Engineer: The target is a fimbrial protein from Pseudomonas aeruginosa.

Target sequence: MEGYNLRATLEHNAFFTTCSTQKSTIDVNMGRPTAYDIKRGAVPDHGFSLDVVCEGLNPSIKPPVKVYFEGNSIQDGLLNLTGRGEAGVAQGVGISLTSSKGAALPFTQARALPLDWLASGAGTEMYRFVGSARYVATGGKITAGKADSILTYILEYN

Starting nanobody, numbered sequentially along the chain: QVKLEESGGGLVQAGGSLRLSCAASERLSDDDLMAWFRQAPGAEREFVAVIFWSGGFTYYADSVKGRFTISRDNAKVTVYLQMNNLKREDTAVYFCAVIPLKYRDGKWGTFTYWGQGTQVTVSS

Here is the predicted structure of the unmutated complex.
């Protein structure tokens, strides 16, 4: 059985030791849409979340926790497939990435997006980022093949 | 809409233990969070503990770390809070919450659903 997957992995760039996540890797099962469905936009959105717990924050200072991304991107919100152009990899397809608020996921620190605050306790803050992924046509002929990709998310705070 | 039912509260002497339960009305996914909060009279509601429904990650407020344990029973769709070495300052109404990842209005988002609360009273 072939599947198409987006894997989001955490890398420790500028990460402060006061924050942690549930997992270093989040797997998003993108399903098995046909080229026809992708071309006409009849593919589902696949939700994913990044949940972050931060300790040691000064209650009078609420620094924003933000996220930006790294990956083989065409532009903000549009990710290339792993191995694009290689034999066995689908052509004419990319992955569209948006936040729960409709923003294209940024691939540069300058456009980092804030996480949603969920809860606080004594010295503890909880945050969530919700993203959505879907296959999209990128132009040209769509060919069958592997349609996986990797998205690195980088947390920024202070 | 997820409905939550807490139980297990009551009166206990300082140093004692209680176990709270919170049953959810529908299945939860690995992306869902379940949490306990508490609110003493005249105070703001404060975070106590959280567990990711996948079961791999738990987190506690500093005031309860080492004394309270959050856990889950996947088959019963129930989260528990084991409270040991209870102190007078632990007296509060304890609320269960679920924070699911839900698809609504063409996009994915997060909502918090609250239980009715269960009273815990710690006497000296």
């Amino acid at each position: 059985m072939e599947g198409y997957n987006l894997r989001a992995t955490l890398e420790h760039n500028a990460f402060f030791t006061t924050c942690s996540t549930q997992k270093s890797t989040i797997d998003v099962n993108m399903g098995r849409p046909t080229a026809y469905d992708i071309k006409r936009g009849a593919v589902p959105d696949h939700g994913f979340s990044l949940d972050v717990v931060c300790e040691g924050l000064n209650p009078s200072i609420k620094p924003p926790v933000k996220v930006y991304f790294e990956g083989n991107s065409i532009q903000d919100g549009l990710l290339n497939l792993t191995g694009r152009g290689e034999a066995g990899v689908a052509q004419g397809v990319g992955i569209s990435l948006t936040s729960s608020k409709g923003a294209a996921l940024p691939f540069t620190q300058a456009r980092a997006l804030p996480l949603d605050w969920l809860a606080s306790g004594a010295g503890t803050e909880m945050y969530r980022f919700v993203g959505s992924a879907r296959y999209v046509a990128t132009g040209g002929k769509i060919t069958a093949g592997k349609a996986d990709s990797i998205l690195t998310y980088i947390l920024e705070y202070n | 809409q997820v409905k939550l039912e807490e139980s297990g509260g009551g009166l206990v002497q300082a140093g004692g233990s209680l176990r709270l339960s919170c049953a959810a009305s529908e299945r939860l996914s690995d992306d869902d969070l379940m949490a306990w909060f508490r609110q003493a009279p005249g105070a703001e509601r404060e975070f106590v503990a959280v567990i990711f429904w996948s079961g791999g990650f738990t987190y506690y407020a500093d005031s309860v770390k080492g004394r309270f344990t959050i856990s889950r029973d996947n088959a019963k769709v129930t989260v528990y809070l084991q409270m040991n070495n209870l102190k007078r300052e632990d007296t509060a109404v304890y609320f269960c919450a679920v924070i699911p990842l839900k698809y609504r209005d063409g996009k994915w988002g997060t909502f918090t659903y609250w239980g009715q609360g269960t009273q815990v009273t710690v006497s000296s």

Analyst: All the structures and binding effects here come from computation rather than measurement.

Engineer: What does L101K, in the nanobody's CDR3, do?

Analyst: It is predicted to weaken binding. L101 rests against the target's F48 and V130, and with lysine the nanobody has no reliable placement. A charged amine probably sits poorly on that hydrophobic patch. The starting sequence remains the working design.

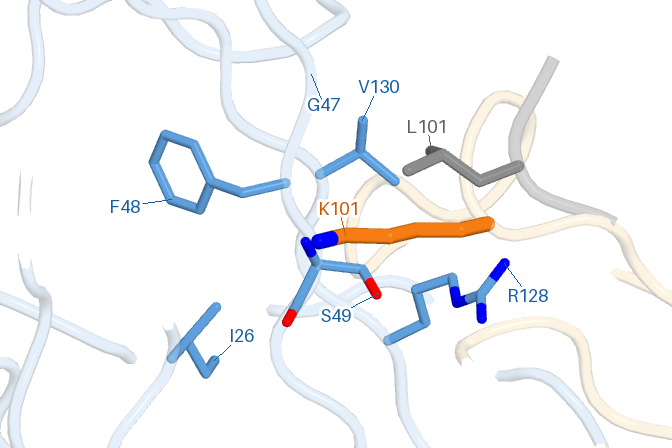
L101K near the target's F48 and V130, with the designs superimposed, the old side chain gray, the new one orange and target residues blue. In every panel, a dashed line is a polar contact in that particular model; the discussion ignores those that don't recur across predictions.

Engineer: How about I99M, in the same loop?

Analyst: Predicted binding weakens, so I99 stays. Isoleucine leans on the target's L118, while the methionine variant's position is uncertain. Both are hydrophobic, which suggests that the compact, branched shape of isoleucine matters.

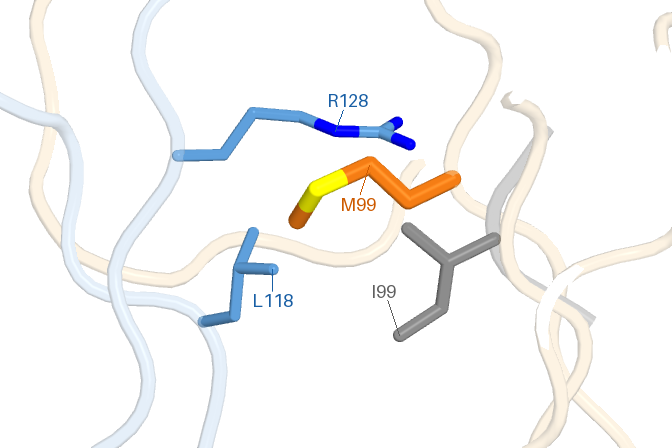
I99M beside the target's L118 and R128.

Engineer: And L101P+G109S, both in CDR3?

Analyst: The pair is predicted to weaken binding and is dropped. Proline removes the leucine from the target's F48 and V130 and constrains the backbone, while serine adds bulk where G109 only grazes V130. No trustworthy pose emerges, and either edit could be responsible.

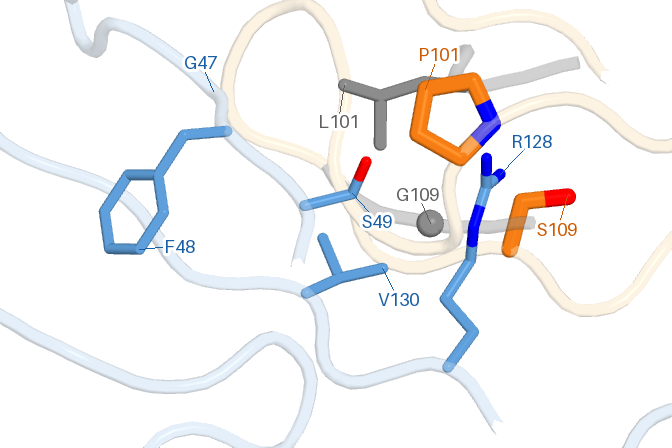
L101P+G109S near the target's F48, R128 and V130, with the designs superimposed.

Engineer: What happens with D31S+T110D, in CDR1 and CDR3?

Analyst: Binding is expected to weaken, and neither is kept. Both original residues hydrogen-bond to the target's R128, D31 through its backbone, and T110 also lies against it. Aspartate might seem a natural partner for arginine, but the variant finds no settled position, and the two effects can't be separated.

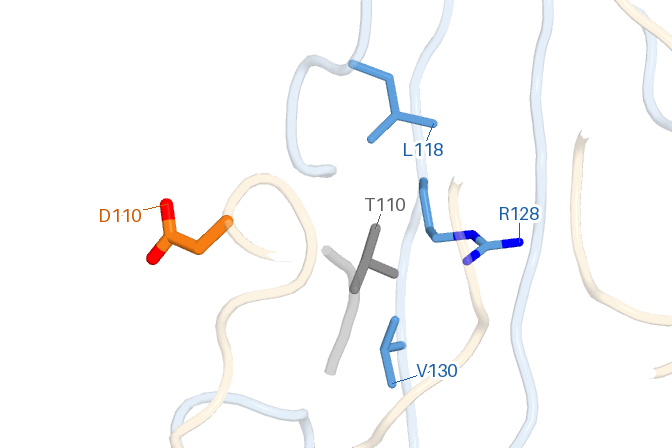
T110D near the target's L118, R128 and V130, with the designs superimposed.

Engineer: What about Y59R+K107R, in CDR2 and CDR3?

Analyst: Together they are predicted to strengthen binding, and both enter the working design. Y59 lies against the target's V53 and E55, whereas R59 forms a salt bridge with E55. K107 only brushes the target's S100, but R107 hydrogen-bonds to its backbone.

The nanobody also shifts. Its L33 gains the target's L118 and its W53 gains T21 and Q22, while its F37, F47 and F52 lose A119, M126 and Q22, respectively. The charge pairing plausibly helps, though this step isolates neither edit.

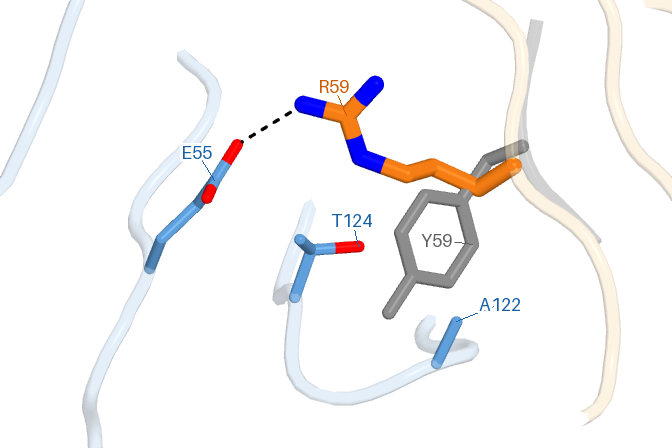
Y59R near the target's E55, A122 and T124, with the designs superimposed.

Engineer: On that background, what does I99L do?

Analyst: It is predicted to weaken binding sharply, and I99 is retained. The contact with the target's L118 gives way to an uncertain pose. Leucine is the same size as isoleucine but branches farther from the backbone, so, as with methionine, shape may be the problem.

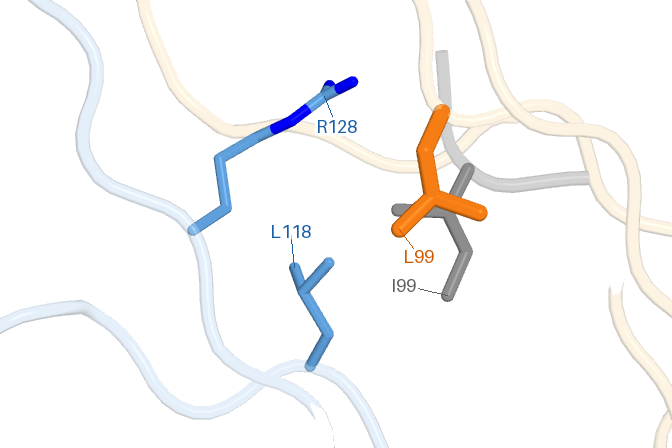
I99L beside the target's L118 and R128.

Engineer: And L101K in this working design?

Analyst: The predicted loss of binding is large, so it is rejected. L101 still covers the target's F48 and V130, and lysine again leaves no dependable pose. The preference for a nonpolar side chain appears to survive the shift.

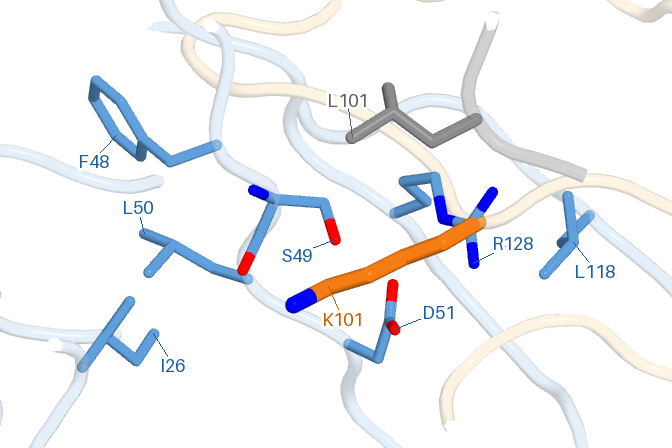
L101K near the target's F48, D51 and R128, with the designs superimposed.

Engineer: How does F52M+L101R fare, pairing CDR2 with CDR3?

Analyst: Modelled binding is much weaker, and both are discarded. Methionine replaces a ring that touches the target's D51, and arginine brings charge to the position facing F48 and V130. The complex can't be placed with confidence. The lysine results make L101R a suspect, but F52M could contribute.

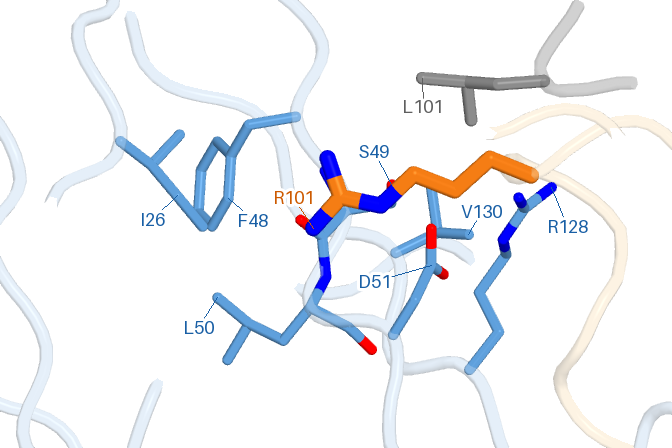
L101R near the target's F48, D51 and V130, with the designs superimposed.

Engineer: What about F52M+L101T?

Analyst: This pair is also predicted to weaken binding greatly, so nothing carries forward. The same contacts with the target's D51, F48 and V130 are at stake, and the pose is unresolved. Threonine is uncharged but shorter and more polar than leucine, so it may cover the patch poorly. F52M again clouds the reading.

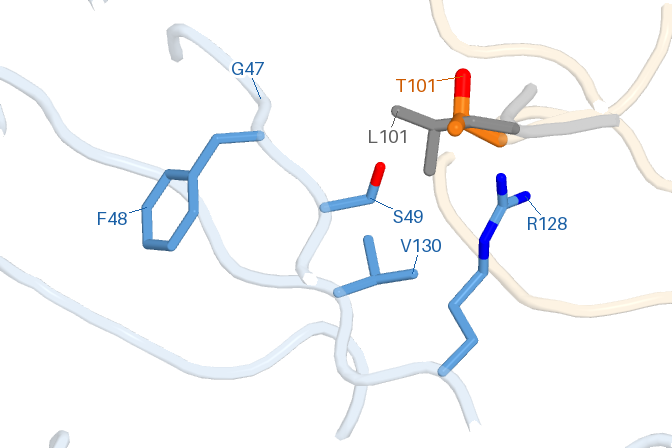
L101T near the target's F48, S49 and V130.

Engineer: And V50H+L101A, in those same two loops?

Analyst: A steep drop in binding is predicted, and the pair is set aside. Histidine puts a polar ring where V50 meets the target's M126, and alanine offers only a methyl group toward F48 and V130. No credible pose remains, and either hydrophobic contact could be the costly loss.

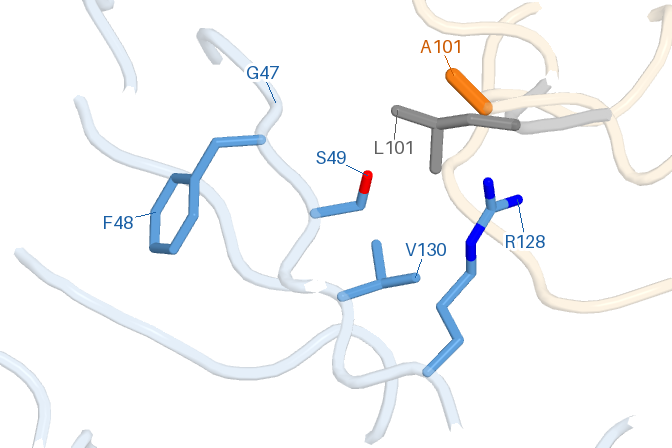
L101A near the target's F48, S49 and V130.

Engineer: What does F52S do by itself?

Analyst: It is predicted to strengthen binding and joins the working design. F52 touches the target's D51, whereas S52 meets Q22 in a shifted pose. The nanobody's L33 trades L118 for D51, its F37 regains A119, and its F47 forms a backbone-to-backbone hydrogen bond with S120, although W53 lets go of T21 and Q22. Removing a bulky ring from a polar surface may let the framework settle against the target's strand.

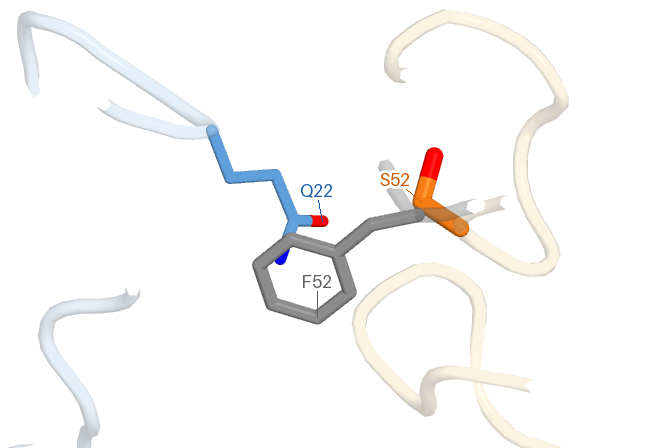
F52S beside the target's Q22, with the designs superimposed.

Engineer: How about T110Y, in CDR3?

Analyst: Predicted binding falls substantially, so T110 stays. Threonine hydrogen-bonds to the target's R128 and rests against it. Tyrosine bonds to D116 instead and spreads over L118, R128 and V130.

Elsewhere, the nanobody loses R59's salt bridge to E55, P100's backbone bond to R128 and S52's contact with Q22, and its D62 comes near the like-charged E55. The ring seems to gain local contacts at the expense of the wider fit.

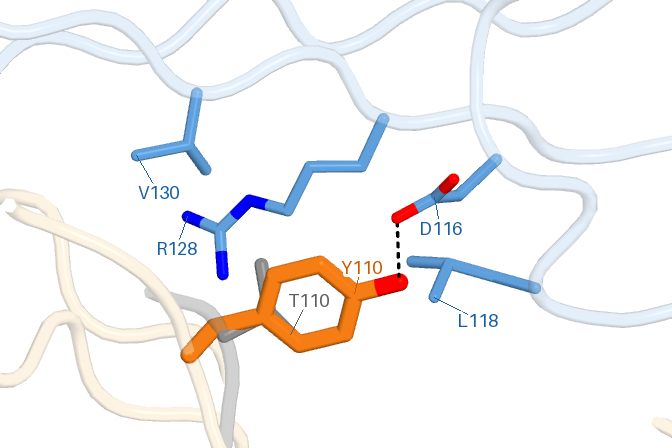
T110Y among the target's D116, L118, R128 and V130.

Engineer: And R104E, also in CDR3?

Analyst: That edit is predicted to strengthen binding, and the working design takes it on. Neither arginine nor glutamate touches the target consistently, so the contacts don't explain the gain. An effect on loop shape or overall charge is only a guess.

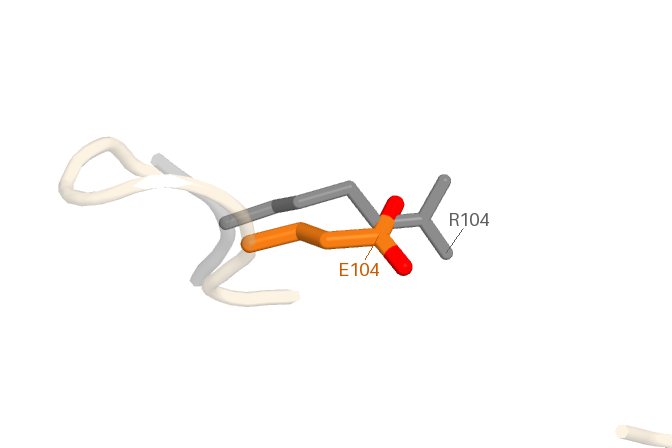
R104E, with no target residue close enough to be drawn.

Engineer: What happens with D31L, in CDR1?

Analyst: Binding is predicted to weaken markedly, and D31 is kept. By now it forms a salt bridge with the target's K23 and a backbone hydrogen bond to Q22. Leucine can't pair with lysine, and its backbone bonds to R128 instead.

The nanobody's L33, Y103 and R107 gain contacts, but S52 loses the target's Q22, A61 loses G121 and D62 loses its backbone bond to A122. The aspartate probably helps hold the whole pose in place.

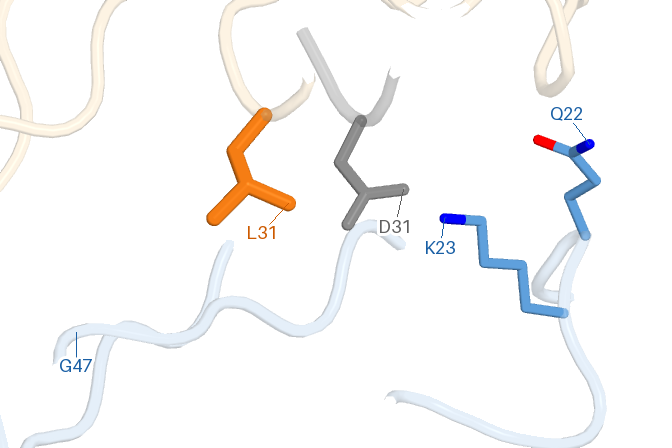
D31L near the target's Q22, K23 and G47.

Engineer: What if R59Y restores the original CDR2 tyrosine?

Analyst: The reversal is predicted to weaken binding greatly, so R59 remains. Arginine now hydrogen-bonds to the target's S20, lies along V53 and forms the salt bridge with E55. Tyrosine touches V53 and hydrogen-bonds to E55, but offers no opposite charge.

The nanobody's D62 ends up near E55, and although R107 gains contacts, D31, S52 and F57 each lose one with the target's T21 or Q22. This single edit supports a role for R59 itself, probably through its charge and reach.

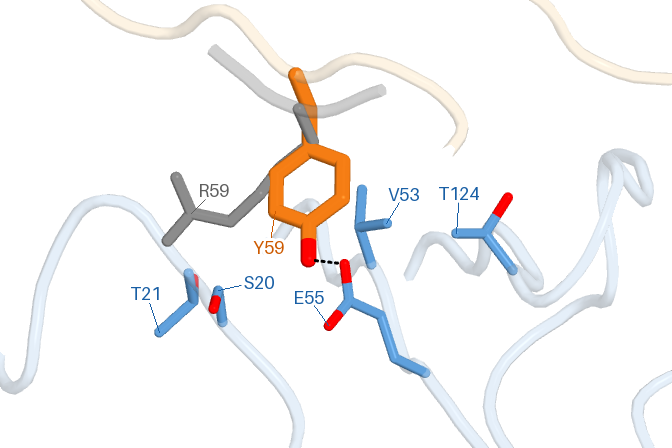
R59Y near the target's S20, V53 and E55.

Engineer: How does G55V+F57K fare, both in CDR2?

Analyst: Weaker binding is predicted, and neither is adopted. G55 has no lasting contact, while V55 reaches the target's K23. F57 lies across the target's T21, Q22 and V53, whereas K57 hydrogen-bonds to T21 and Q22 but gives up V53. The nanobody's D31 and S52 also lose their links to Q22, and D62 its packing against A122. The new contacts apparently don't repay those losses.

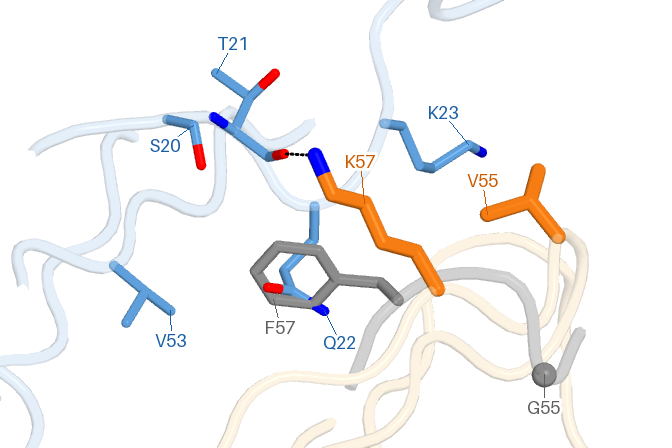
G55V+F57K near the target's T21, Q22, K23 and V53.

Engineer: And G55V alone?

Analyst: It is predicted to weaken binding severely and is left out. There is no steady glycine contact to lose, yet valine leaves the pose uncertain. Glycine may allow a loop turn that valine strains. Since the pair fares less badly, F57K may partly compensate, though its effect alone is unknown.

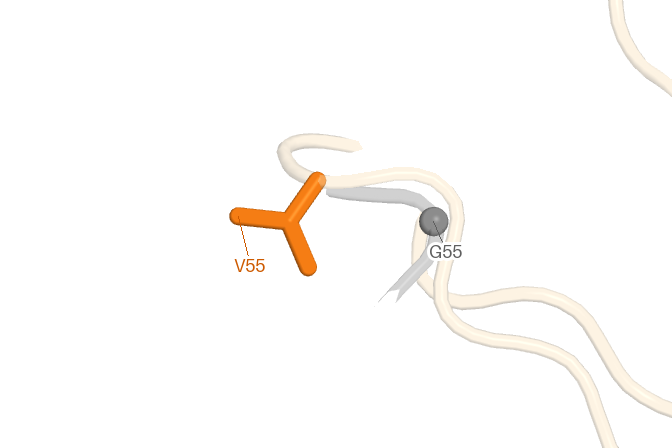
G55V, with no target residue near enough to be shown.

Engineer: What about R59N+I99D, in CDR2 and CDR3?

Analyst: Computed binding is far weaker, so the working design stands. Asparagine lacks the length and charge with which R59 engages the target's S20, V53 and E55. Aspartate puts a charge in place of I99, whose backbone now bonds to the target's R128. No convincing pose results, and since both positions are sensitive to single edits, either could be the cause.

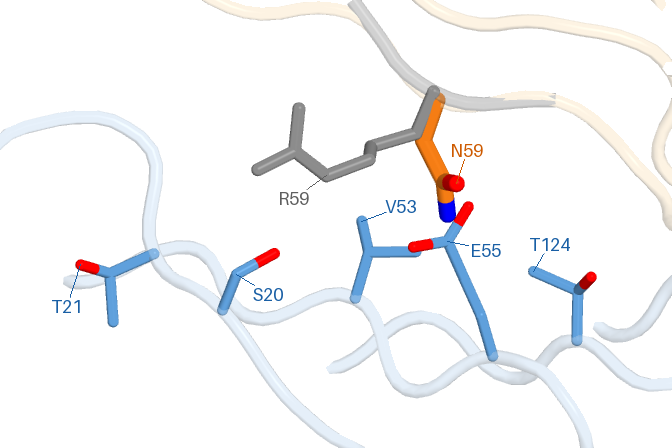
R59N near the target's S20, V53 and E55, with the designs superimposed.

Engineer: Which design comes out best overall?

Analyst: The one carrying F52S+Y59R+R104E+K107R. It is predicted to bind far more strongly than the start, with moderate confidence in the modelled interface.

Final sequence: QVKLEESGGGLVQAGGSLRLSCAASERLSDDDLMAWFRQAPGAEREFVAVISWSGGFTRYADSVKGRFTISRDNAKVTVYLQMNNLKREDTAVYFCAVIPLKYEDGRWGTFTYWGQGTQVTVSS

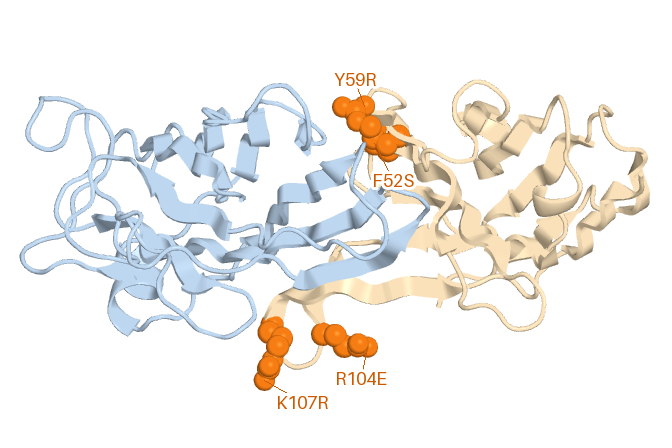
The whole final complex, with the target pale blue, the nanobody pale orange and the side chains that differ from the start as orange spheres.

Engineer: What does this target want from a binder?

Analyst: The predictions favor complementary charges alongside closely fitted hydrophobic contacts. The nanobody's R59 and K65 pair with the target's E55, and its D31 with K23. In CDR3, leucine at 101 covers the target's F48 and V130, isoleucine at 99 does better than similar hydrophobic residues, and the small, polar T110 joins the backbones of I99 and P100 in holding R128.

In CDR2, the predictions favor a small serine at 52 and glycine at 55, with F57 lying over the target's T21, Q22 and V53. The nanobody's F37, F47, V50, A61 and D62 meet the target between A119 and M126, and W108 meets D45 to G47, though none is varied alone. E104 is favored without a contact to explain it, and R107's own contribution is unknown.

The predictions argue against lysine at the nanobody's position 101, methionine or leucine at 99, valine at 55, a bulky ring at 52 or 110, and losing the charge at 31 or 59. On this surface, extra contacts at one residue don't appear to pay when they disturb the rest of the fit.